Target, an (S)-ureidoglycine aminohydrolase cupin domain-containing protein from Pseudomonadota (possibly a single domain of it): MGVLNLKKLPEIAEDQLEDWGAVPEPIDSEPSLLRGLTLAENEDGSEVGVWTCTPGKWRRKIQDAEMCYFTHGSCTYTDEQGNVTEINAGDMVYFPAMSLGIWEIKEHSRNAYITYKSK

Starting design, a 73-residue minibinder: VRIGYRRYKAPLKLLQVLVRDPDGRIIISFAGHEDNYELATPQDRANAREILRTYGAALIPPELRAFVERVAQ

Computed backbone of the complex, before any changes:
């Protein structure tokens, strides 16, 4: 197992990403669609990859801590207390383990992510 | 009425339960983690309870039954 290199993440064509289908808990009648690519998946369950999401609102249940760096798009994440985080291209966002919230994807968005168990 | 499910791989890692009418429209749905129920919401619990009350355990695919029952608690 060597170094894995995903070149020029912002320039990867959508058809090179796997179809992950509709989001699991959409709020809109026309659900957001996910595409993605797993770069690495470790034995401890941590994962590194990319996901993209089309516009729409959906509920997210985040079990493992997750960091995202957004290369494209515009969205908000509203947590259980009603705090809204605005996210745009160029932003890095961290979600603690066991987070509940609502995504509102305003523009087709793309990020690099890592998920990991944080105890 | 059909009761089905879909597993999402990482990063989502969720089991989604779907109840569809004969036209294929989703009439009840919820999703959760199979190994940790701390993120189950009151609405998830209500949905799971509604499935059990309305359709009974027999219409739930056997592999899904324990999950629905656990969320309903």
């Amino acid at each position: 197992m060597g170094v894995l290199n995903l070149k020029k993440l912002p320039e990867i064509a959508e058809d090179q990403l796997e179809d992950w289908g509709a989001v699991p808990e959409p709020i809109d009648s026309e659900p957001s669609l996910l595409r993605g690519l797993t770069l690495a998946e470790n034995e401890d369950g941590s994962e590194v990859g990319v996901w993209t999401c089309t516009p729409g609102k959906w509920r997210r249940k985040i079990q493992d801590a997750e960091m995202c760096y957004f290369t494209h798009g515009s969205c908000t994440y509203t947590d259980e207390q009603g705090n809204v985080t605005e996210i745009n291209a160029g932003d890095m966002v961290y979600f603690p383990a066991m987070s509940l919230g609502i995504w509102e994807i305003k523009e087709h968005s793309r990020n690099a992510y890592i998920t990991y168990k944080s105890k | 009425v059909r009761i089905g499910y879909r597993r999402y791989k990482a990063p989502l890692k969720l089991l989604q339960v779907l109840v569809r009418d004969p036209d294929g429209r989703i009439i009840i749905s919820f999703a959760g983690h199979e190994d940790n129920y701390e993120l189950a919401t009151p609405q998830d619990r209500a949905n799971a309870r509604e499935i059990l009350r309305t359709y009974g355990a027999a219409l739930i695919p056997p592999e899904l039954r324990a999950f629905v029952e656990r969320v309903a608690q």

The target site combined nonpolar side chains, including Trp20, Pro24, Trp58, Met98 and Tyr113, with charged ones, including Glu25, Arg60, Lys61 and Asp64. Binder Pro11 and Leu12, in the loop between the first two strands, rested against the aromatic residues, while binder Arg6, Tyr8 and Gln16 hydrogen-bonded to the target backbone. A second binder segment, from Ala31 to Asp44, gathered around target Lys61, Gln63 and Met98. All structures and binding outcomes here were computed, and none was measured experimentally.

Step 1 introduced L14E+H33F, and the predicted consequence was stronger binding. Binder Phe33 lay against target Lys61 and Gln63 as the histidine had, and its less polar ring may have better suited their aliphatic stems. Binder Glu14 kept the contact with target Pro24, although it brought a like charge near target Glu25. Neither edit was tested alone, and both were carried forward in the current lead.

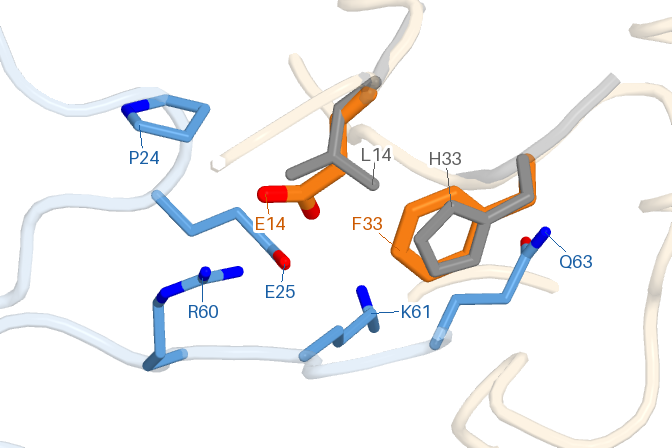
H33F and L14E near target Pro24, Glu25, Lys61 and Gln63, with old side chains gray, new ones orange and target residues blue. Each close-up shows one of several predicted models, with close polar atoms joined by dashes; only those that persist from model to model count as bonds in the text.

In step 2, the P11G+L12G+L39Q variant was expected to bind far less tightly than the current lead. No reliable complex emerged. Binder Pro11 had touched target Trp20, Trp51 and Tyr113, and binder Leu12 had touched target Pro24, Leu34, Trp58 and Arg60. Two glycines probably removed this packing and loosened the loop, though L39Q may also have contributed.

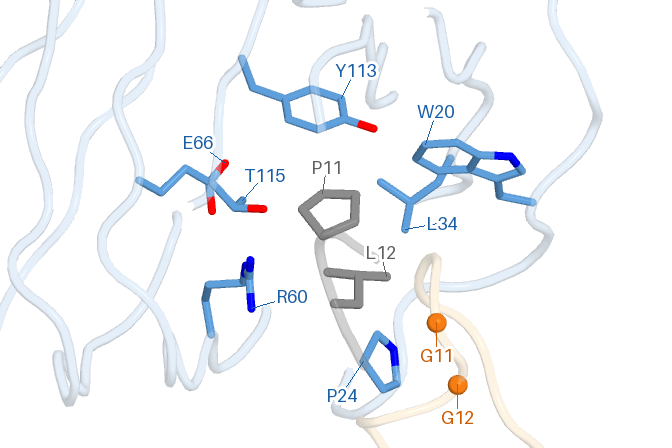
P11G and L12G, laid onto the earlier pose, with target Trp20, Leu34, Arg60 and Tyr113.

Under P11S+K13I+A31V+D35E in step 3, predicted affinity fell sharply. The binder could not be placed with confidence, so only the old contacts offered clues. Serine offered less nonpolar surface than binder Pro11, and isoleucine could not reproduce the salt bridge from binder Lys13 to target Asp64.

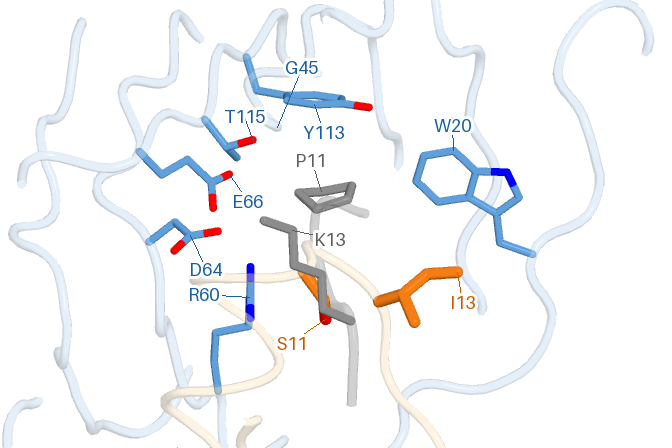
P11S and K13I, superposed on the earlier pose, with target Trp20, Gly45, Asp64 and Tyr113.

Step 4 tested R6S+P11V+L12K+F33W, which greatly weakened modelled binding. The bound arrangement was uncertain. Lysine put a charge where binder Leu12 had met target Leu34, Trp58 and the positive Arg60, a plausible mismatch. The hydrogen bond from binder Arg6 to the backbone of target Trp20 may also have been lost.

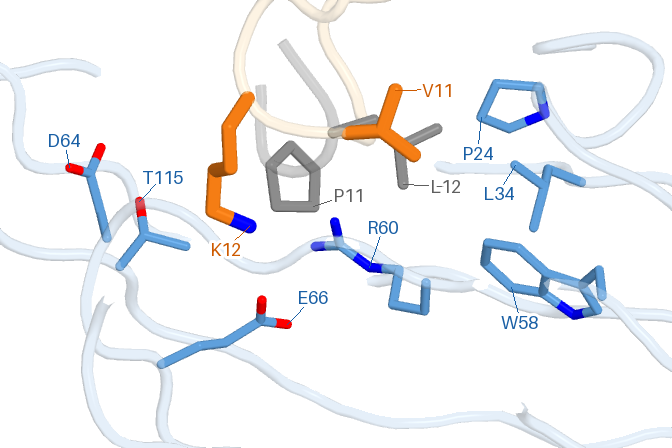
P11V and L12K, placed on the earlier pose, with target Leu34, Trp58 and Arg60.

The K13R+Y37F+E38A+Q43E variant of step 5 was expected to bind more tightly than the current lead. Binder Arg13 kept the salt bridge to target Asp64 and remained near the like charge of target Lys117. It also recovered a hydrogen bond to the backbone of target Gly45, lost in step 1, perhaps because guanidinium offers more donors and reach. Binder Phe37 made no steady contact, while binder Ala38 and Glu43 only grazed target Met98 and Arg59, respectively. No single edit could be credited, and all four entered the current lead.

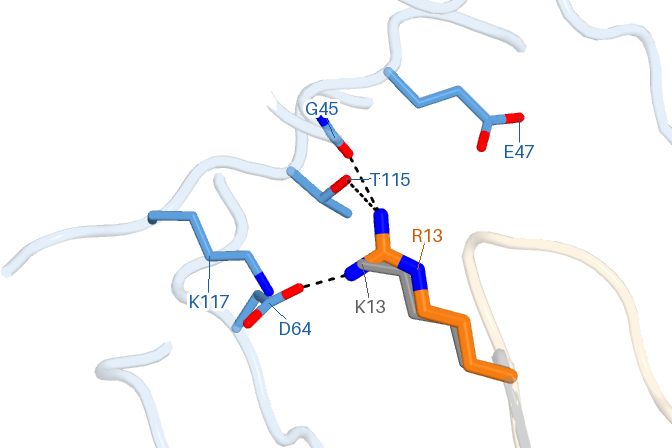
K13R with target Gly45, Asp64 and Lys117.

With P11S+E14N in step 6, computed affinity dropped steeply. No dependable pose was found. Binder Pro11 had packed against target Trp20 and Tyr113, and binder Glu14 against target Pro24 and Lys61. Proline's ring also restrains the backbone, so its loss may have disturbed the main-chain hydrogen bond to target Arg60.

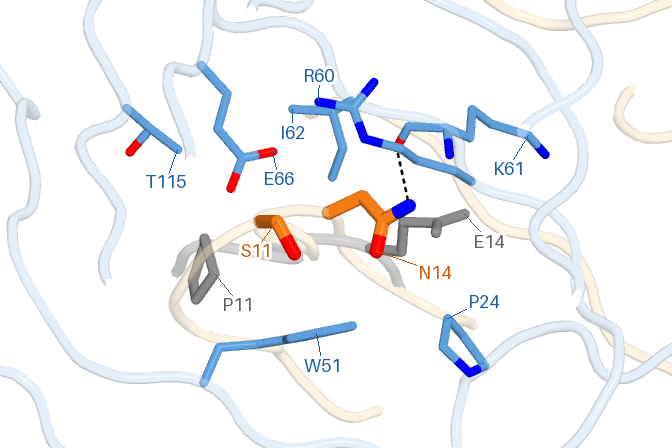
P11S and E14N with target Pro24, Trp51, Arg60 and Lys61.

The predicted consequence of Y8F+F33Y, in step 7, was weaker binding. Binder Phe8 still touched target Val23 and Pro24 but, lacking the hydroxyl, lost the hydrogen bond to the backbone of target Ala22. Binder Tyr33 gained hydrogen bonds to target Arg60 and the backbone of target Lys61. These gains evidently did not compensate, which suggested a useful role for the hydroxyl at position 8, although a cost from Tyr33 could not be excluded.

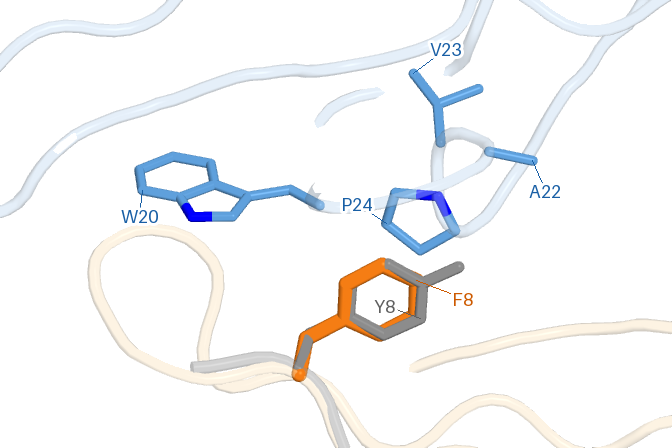
Y8F with target Trp20, Ala22, Val23 and Pro24.

In step 8, the L12F+L18M+G56P variant was expected to bind about as well as the current lead. Binder Phe12 retained the leucine's contacts with target Leu34, Trp58 and Arg60 and also reached target Trp20 and Trp51. Binder positions 18 and 56 had no steady contact before or after. The contacts did not explain why broader packing brought no gain, and the variant was not kept.

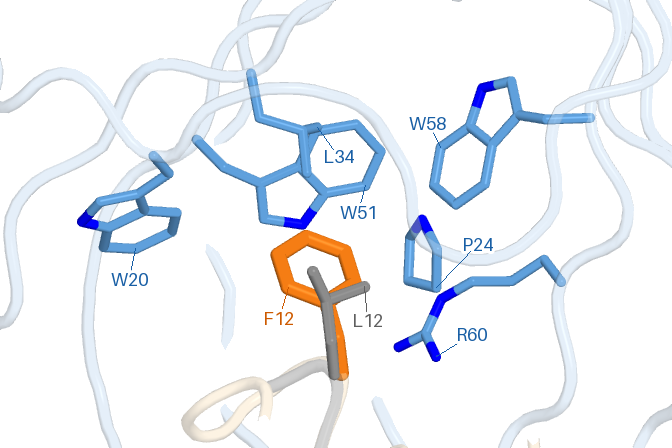
L12F with target Trp20, Leu34, Trp51, Trp58 and Arg60.

Under R6V+P11M+F33K+A38F in step 9, predicted affinity moved far downward. The variant had no well-defined position on the target. Flexible methionine replaced the rigid binder Pro11, and lysine brought a positive charge to where binder Phe33 had lain against target Lys61. Either change could have been unfavorable.

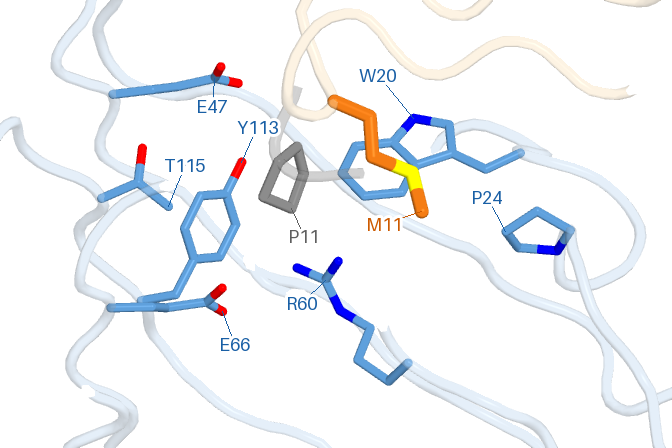
P11M, laid onto the earlier pose, with target Trp20, Arg60 and Tyr113.

Step 10 combined Y8F+A10L+Q16G+A31E, and modelled binding became much weaker. No trustworthy structure resulted. The edits removed the groups through which binder Tyr8 and Gln16 had bonded to the backbone of target Ala22 and Pro24. Binder Ala31 had sat against target Glu25, where a glutamate probably faced both crowding and repulsion.

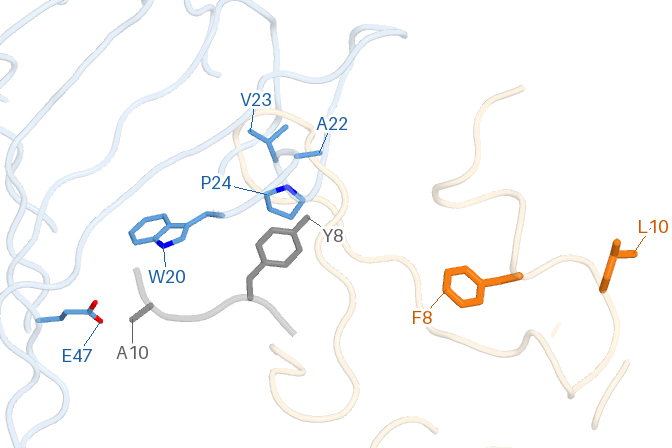
Y8F and A10L, superposed on the earlier pose, with target Ala22, Val23, Pro24 and Glu47.

The Y8R+R13G+L39A variant of step 11 was expected to bind much less tightly than the current lead. Its placement was unresolved. It gave up the binder's ring against target Val23 and Pro24, the salt bridge to target Asp64, and most of the side chain covering target Lys61 and Met98. Several parts of the interface probably suffered together.

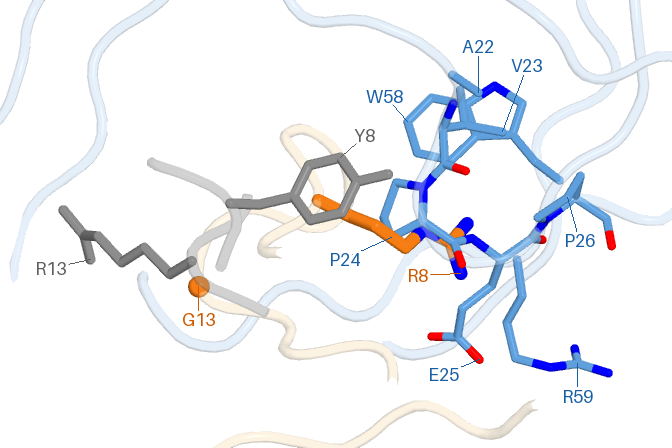
Y8R and R13G, placed on the earlier pose, with target Ala22, Val23, Pro24 and Glu25.

With R7I+L12I+A38P in step 12, computed affinity declined sharply. No convincing complex was obtained. Of the binder residues replaced, only Leu12 had made substantial contact, with target Leu34, Trp58 and Arg60. Isoleucine branches closer to the backbone and may have fitted poorly there, but proline at position 38 could equally have distorted its own loop.

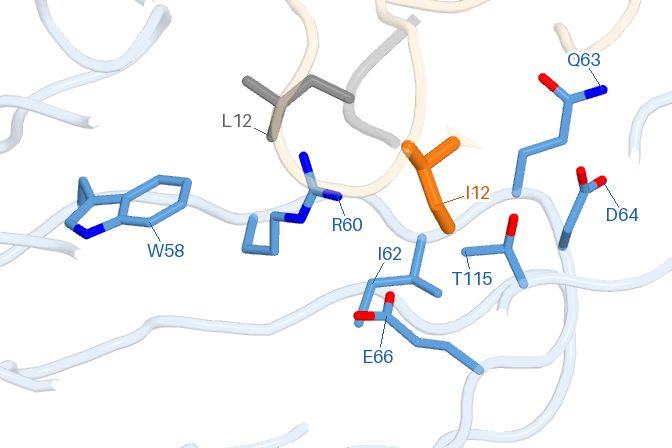
L12I with target Trp58, Arg60 and Ile62.

The predicted consequence of F33E+D44Y, in step 13, was greatly weakened binding. Although the new pose was uncertain, both edits concerned target Lys61, which had packed against binder Phe33 and formed a salt bridge with binder Asp44. Losing the ring and that ion pair may have outweighed any relief of the repulsion between binder Asp44 and target Glu25.

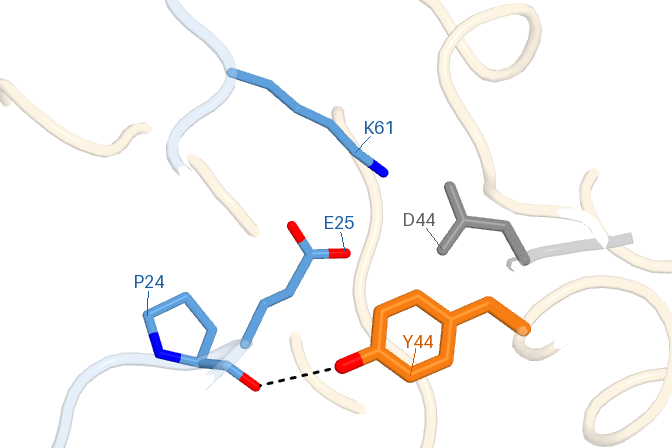
D44Y with target Pro24, Glu25 and Lys61.

In step 14, the E14L+A31E+F33M+L39I variant was expected to bind far more weakly than the current lead. It could not be positioned reliably. All four replaced residues had contacted target Lys61, so the fit around that side chain was probably disturbed. Leucine at binder position 14 had been compatible with the starting complex, making the other edits, including a glutamate beside target Glu25, likelier causes.

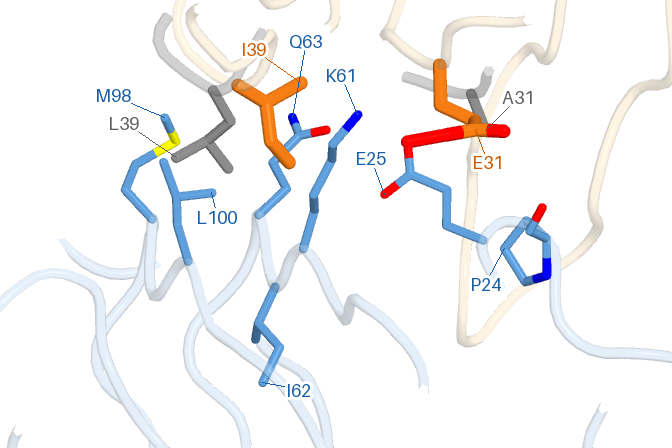
L39I and A31E with target Glu25, Lys61, Gln63 and Met98.

Under R6L+Q16I+D35S+L39W in step 15, predicted affinity fell steeply. The model did not settle on a binding mode. Aliphatic side chains could not replace the hydrogen bonds from binder Arg6 and Gln16 to the target backbone, and tryptophan may have been too large for the place of binder Leu39 against target Lys61 and Met98.

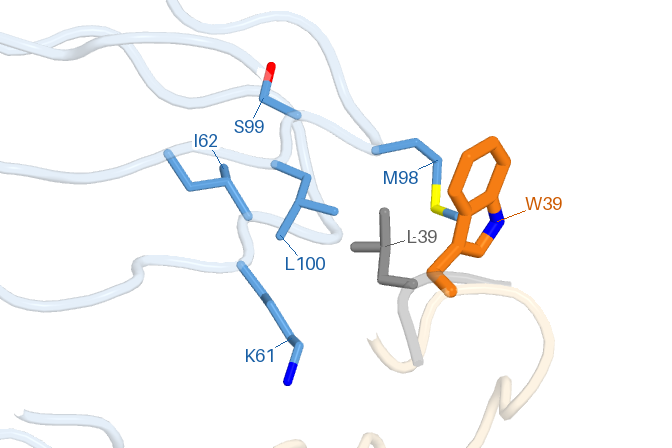
L39W, laid onto the earlier pose, with target Lys61, Met98 and Leu100.

Step 16 introduced Y8G+P11F+L39M+E43Y, with much weaker binding as the computed result. Binder Gly8 lost all of the tyrosine's steady contacts. Binder Phe11 touched target Trp20, Trp51, Tyr113 and Thr115, but its backbone hydrogen bond switched from target Arg60 to Glu47, and binder Leu12 lost contact with target Trp58 and Arg60. The larger ring may thus have displaced the loop. Wider packing by binder Met39 and Tyr43 did not make up the loss.

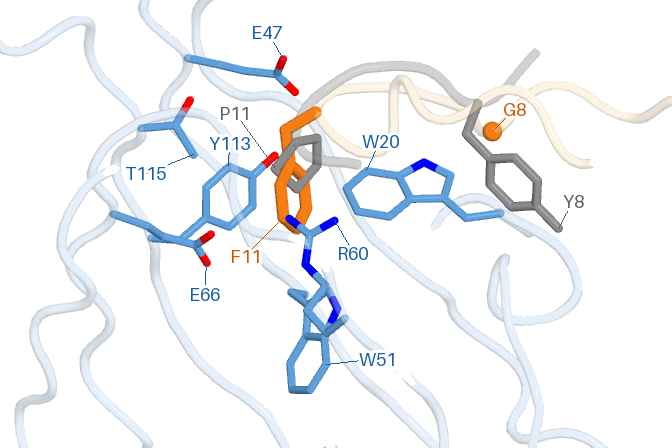
P11F and Y8G with target Trp20, Glu47, Trp51, Arg60 and Tyr113.

The R6D+A31L+L39S variant of step 17 was expected to bind far less tightly than the current lead. No credible pose was available. Serine probably left target Lys61 and Met98 less covered than binder Leu39 had. Extra bulk at binder position 31 may have hindered its backbone hydrogen bond to target Lys61, and aspartate lacked the side-chain donors of binder Arg6.

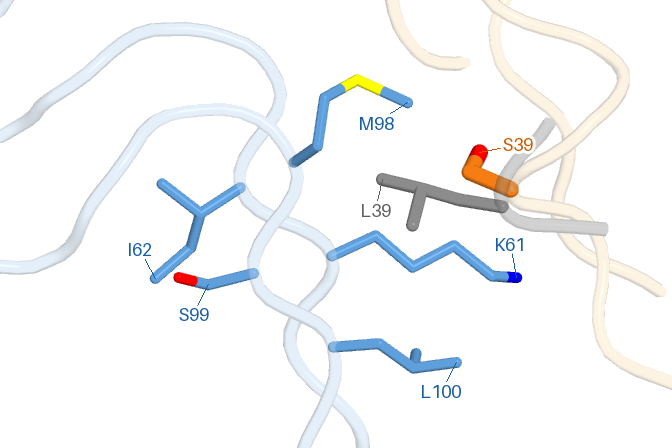
L39S, superposed on the earlier pose, with target Lys61, Met98 and Leu100.

With P11S+L12A+D35T+E43H in step 18, modelled affinity dropped greatly. The complex was poorly defined. Replacing binder Pro11 and Leu12 with small residues presumably withdrew nonpolar surface from target Trp20, Leu34, Trp58 and Tyr113, as in step 2. The hydrogen bond from binder Asp35 to target Gln63 was also at risk.

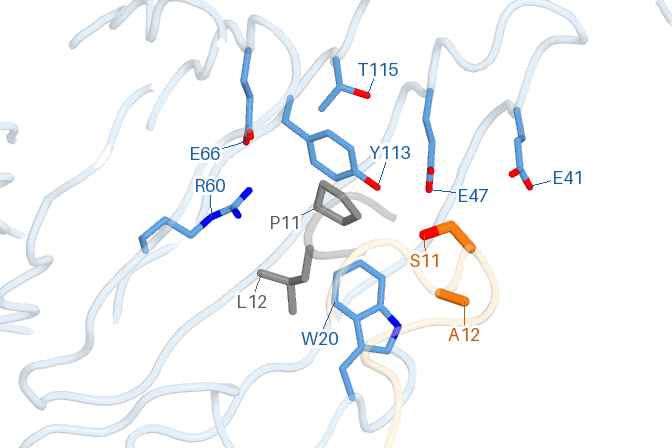
P11S and L12A, placed on the earlier pose, with target Trp20, Glu47, Arg60 and Tyr113.

Step 19 tested G4D+L12F+D23E, and the predicted consequence was stronger binding. Binder Phe12 again added target Trp20 and Trp51 to the leucine's contacts, while binder Asp4 and Glu23 made no steady contact. Binder Tyr8 gained a hydrogen bond to the backbone of target Val23, and binder Glu14 gained a salt bridge to target Lys61. Because L12F had brought no net gain with different partners in step 8, it could not take sole credit. The salt bridge, absent then, may have mattered. All three edits entered the current lead.

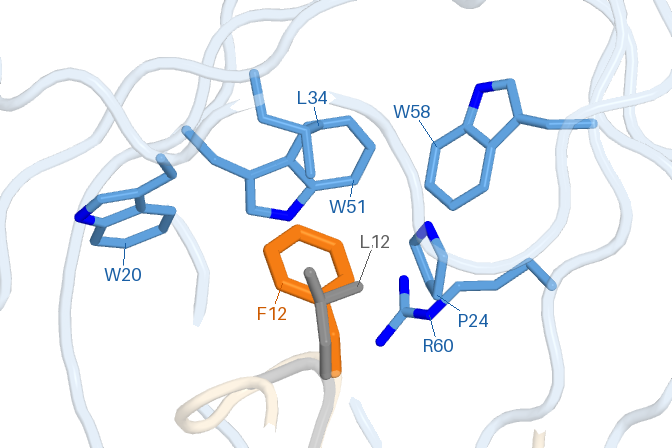
L12F among target Trp20, Pro24, Leu34, Trp51 and Trp58.

The best design overall came from step 19 and carried G4D+L12F+K13R+L14E+D23E+H33F+Y37F+E38A+Q43E. Its interface was modelled with confidence, and it was predicted to bind far better than the starting design.

Final sequence: VRIDYRRYKAPFRELQVLVRDPEGRIIISFAGFEDNFALATPEDRANAREILRTYGAALIPPELRAFVERVAQ

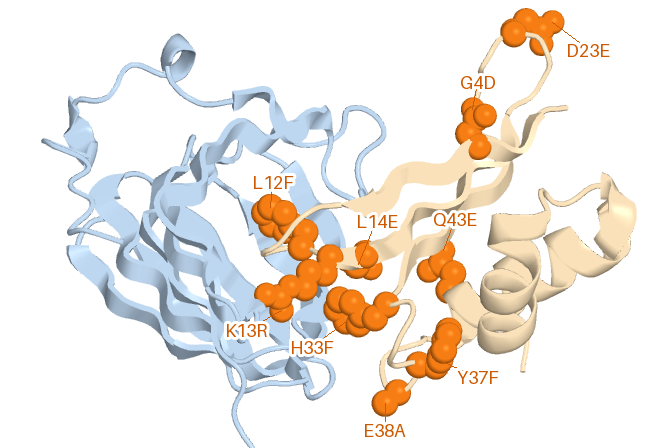
The whole final complex, with the target pale blue, the binder pale orange and side chains that differ from the start as orange spheres.

Taken together, the predictions favored a binder loop with proline at position 11 and phenylalanine or leucine at 12, set against the target's aromatic residues and Arg60. Around that loop they favored hydrogen-bond donors for the target backbone, namely binder Arg6, Tyr8 with its hydroxyl, and Gln16, along with an arginine at 13 that reached target Gly45 and Asp64. Target Lys61 was the other focus. There the preferred binder had a small Ala31, nonpolar Phe33 and Leu39, and acidic partners in Glu14 and Asp44.

The predictions disfavored every variant that replaced binder Arg6, Tyr8, Pro11, Gln16 or Leu39, enlarged Ala31, put a charge at 33, or put a small, charged or beta-branched residue at 12. These edits always came with others, so the preferences at individual positions remained inferences. The favored designs added packing or polar contacts while preserving the proline loop and the hydrogen bonds to the target backbone.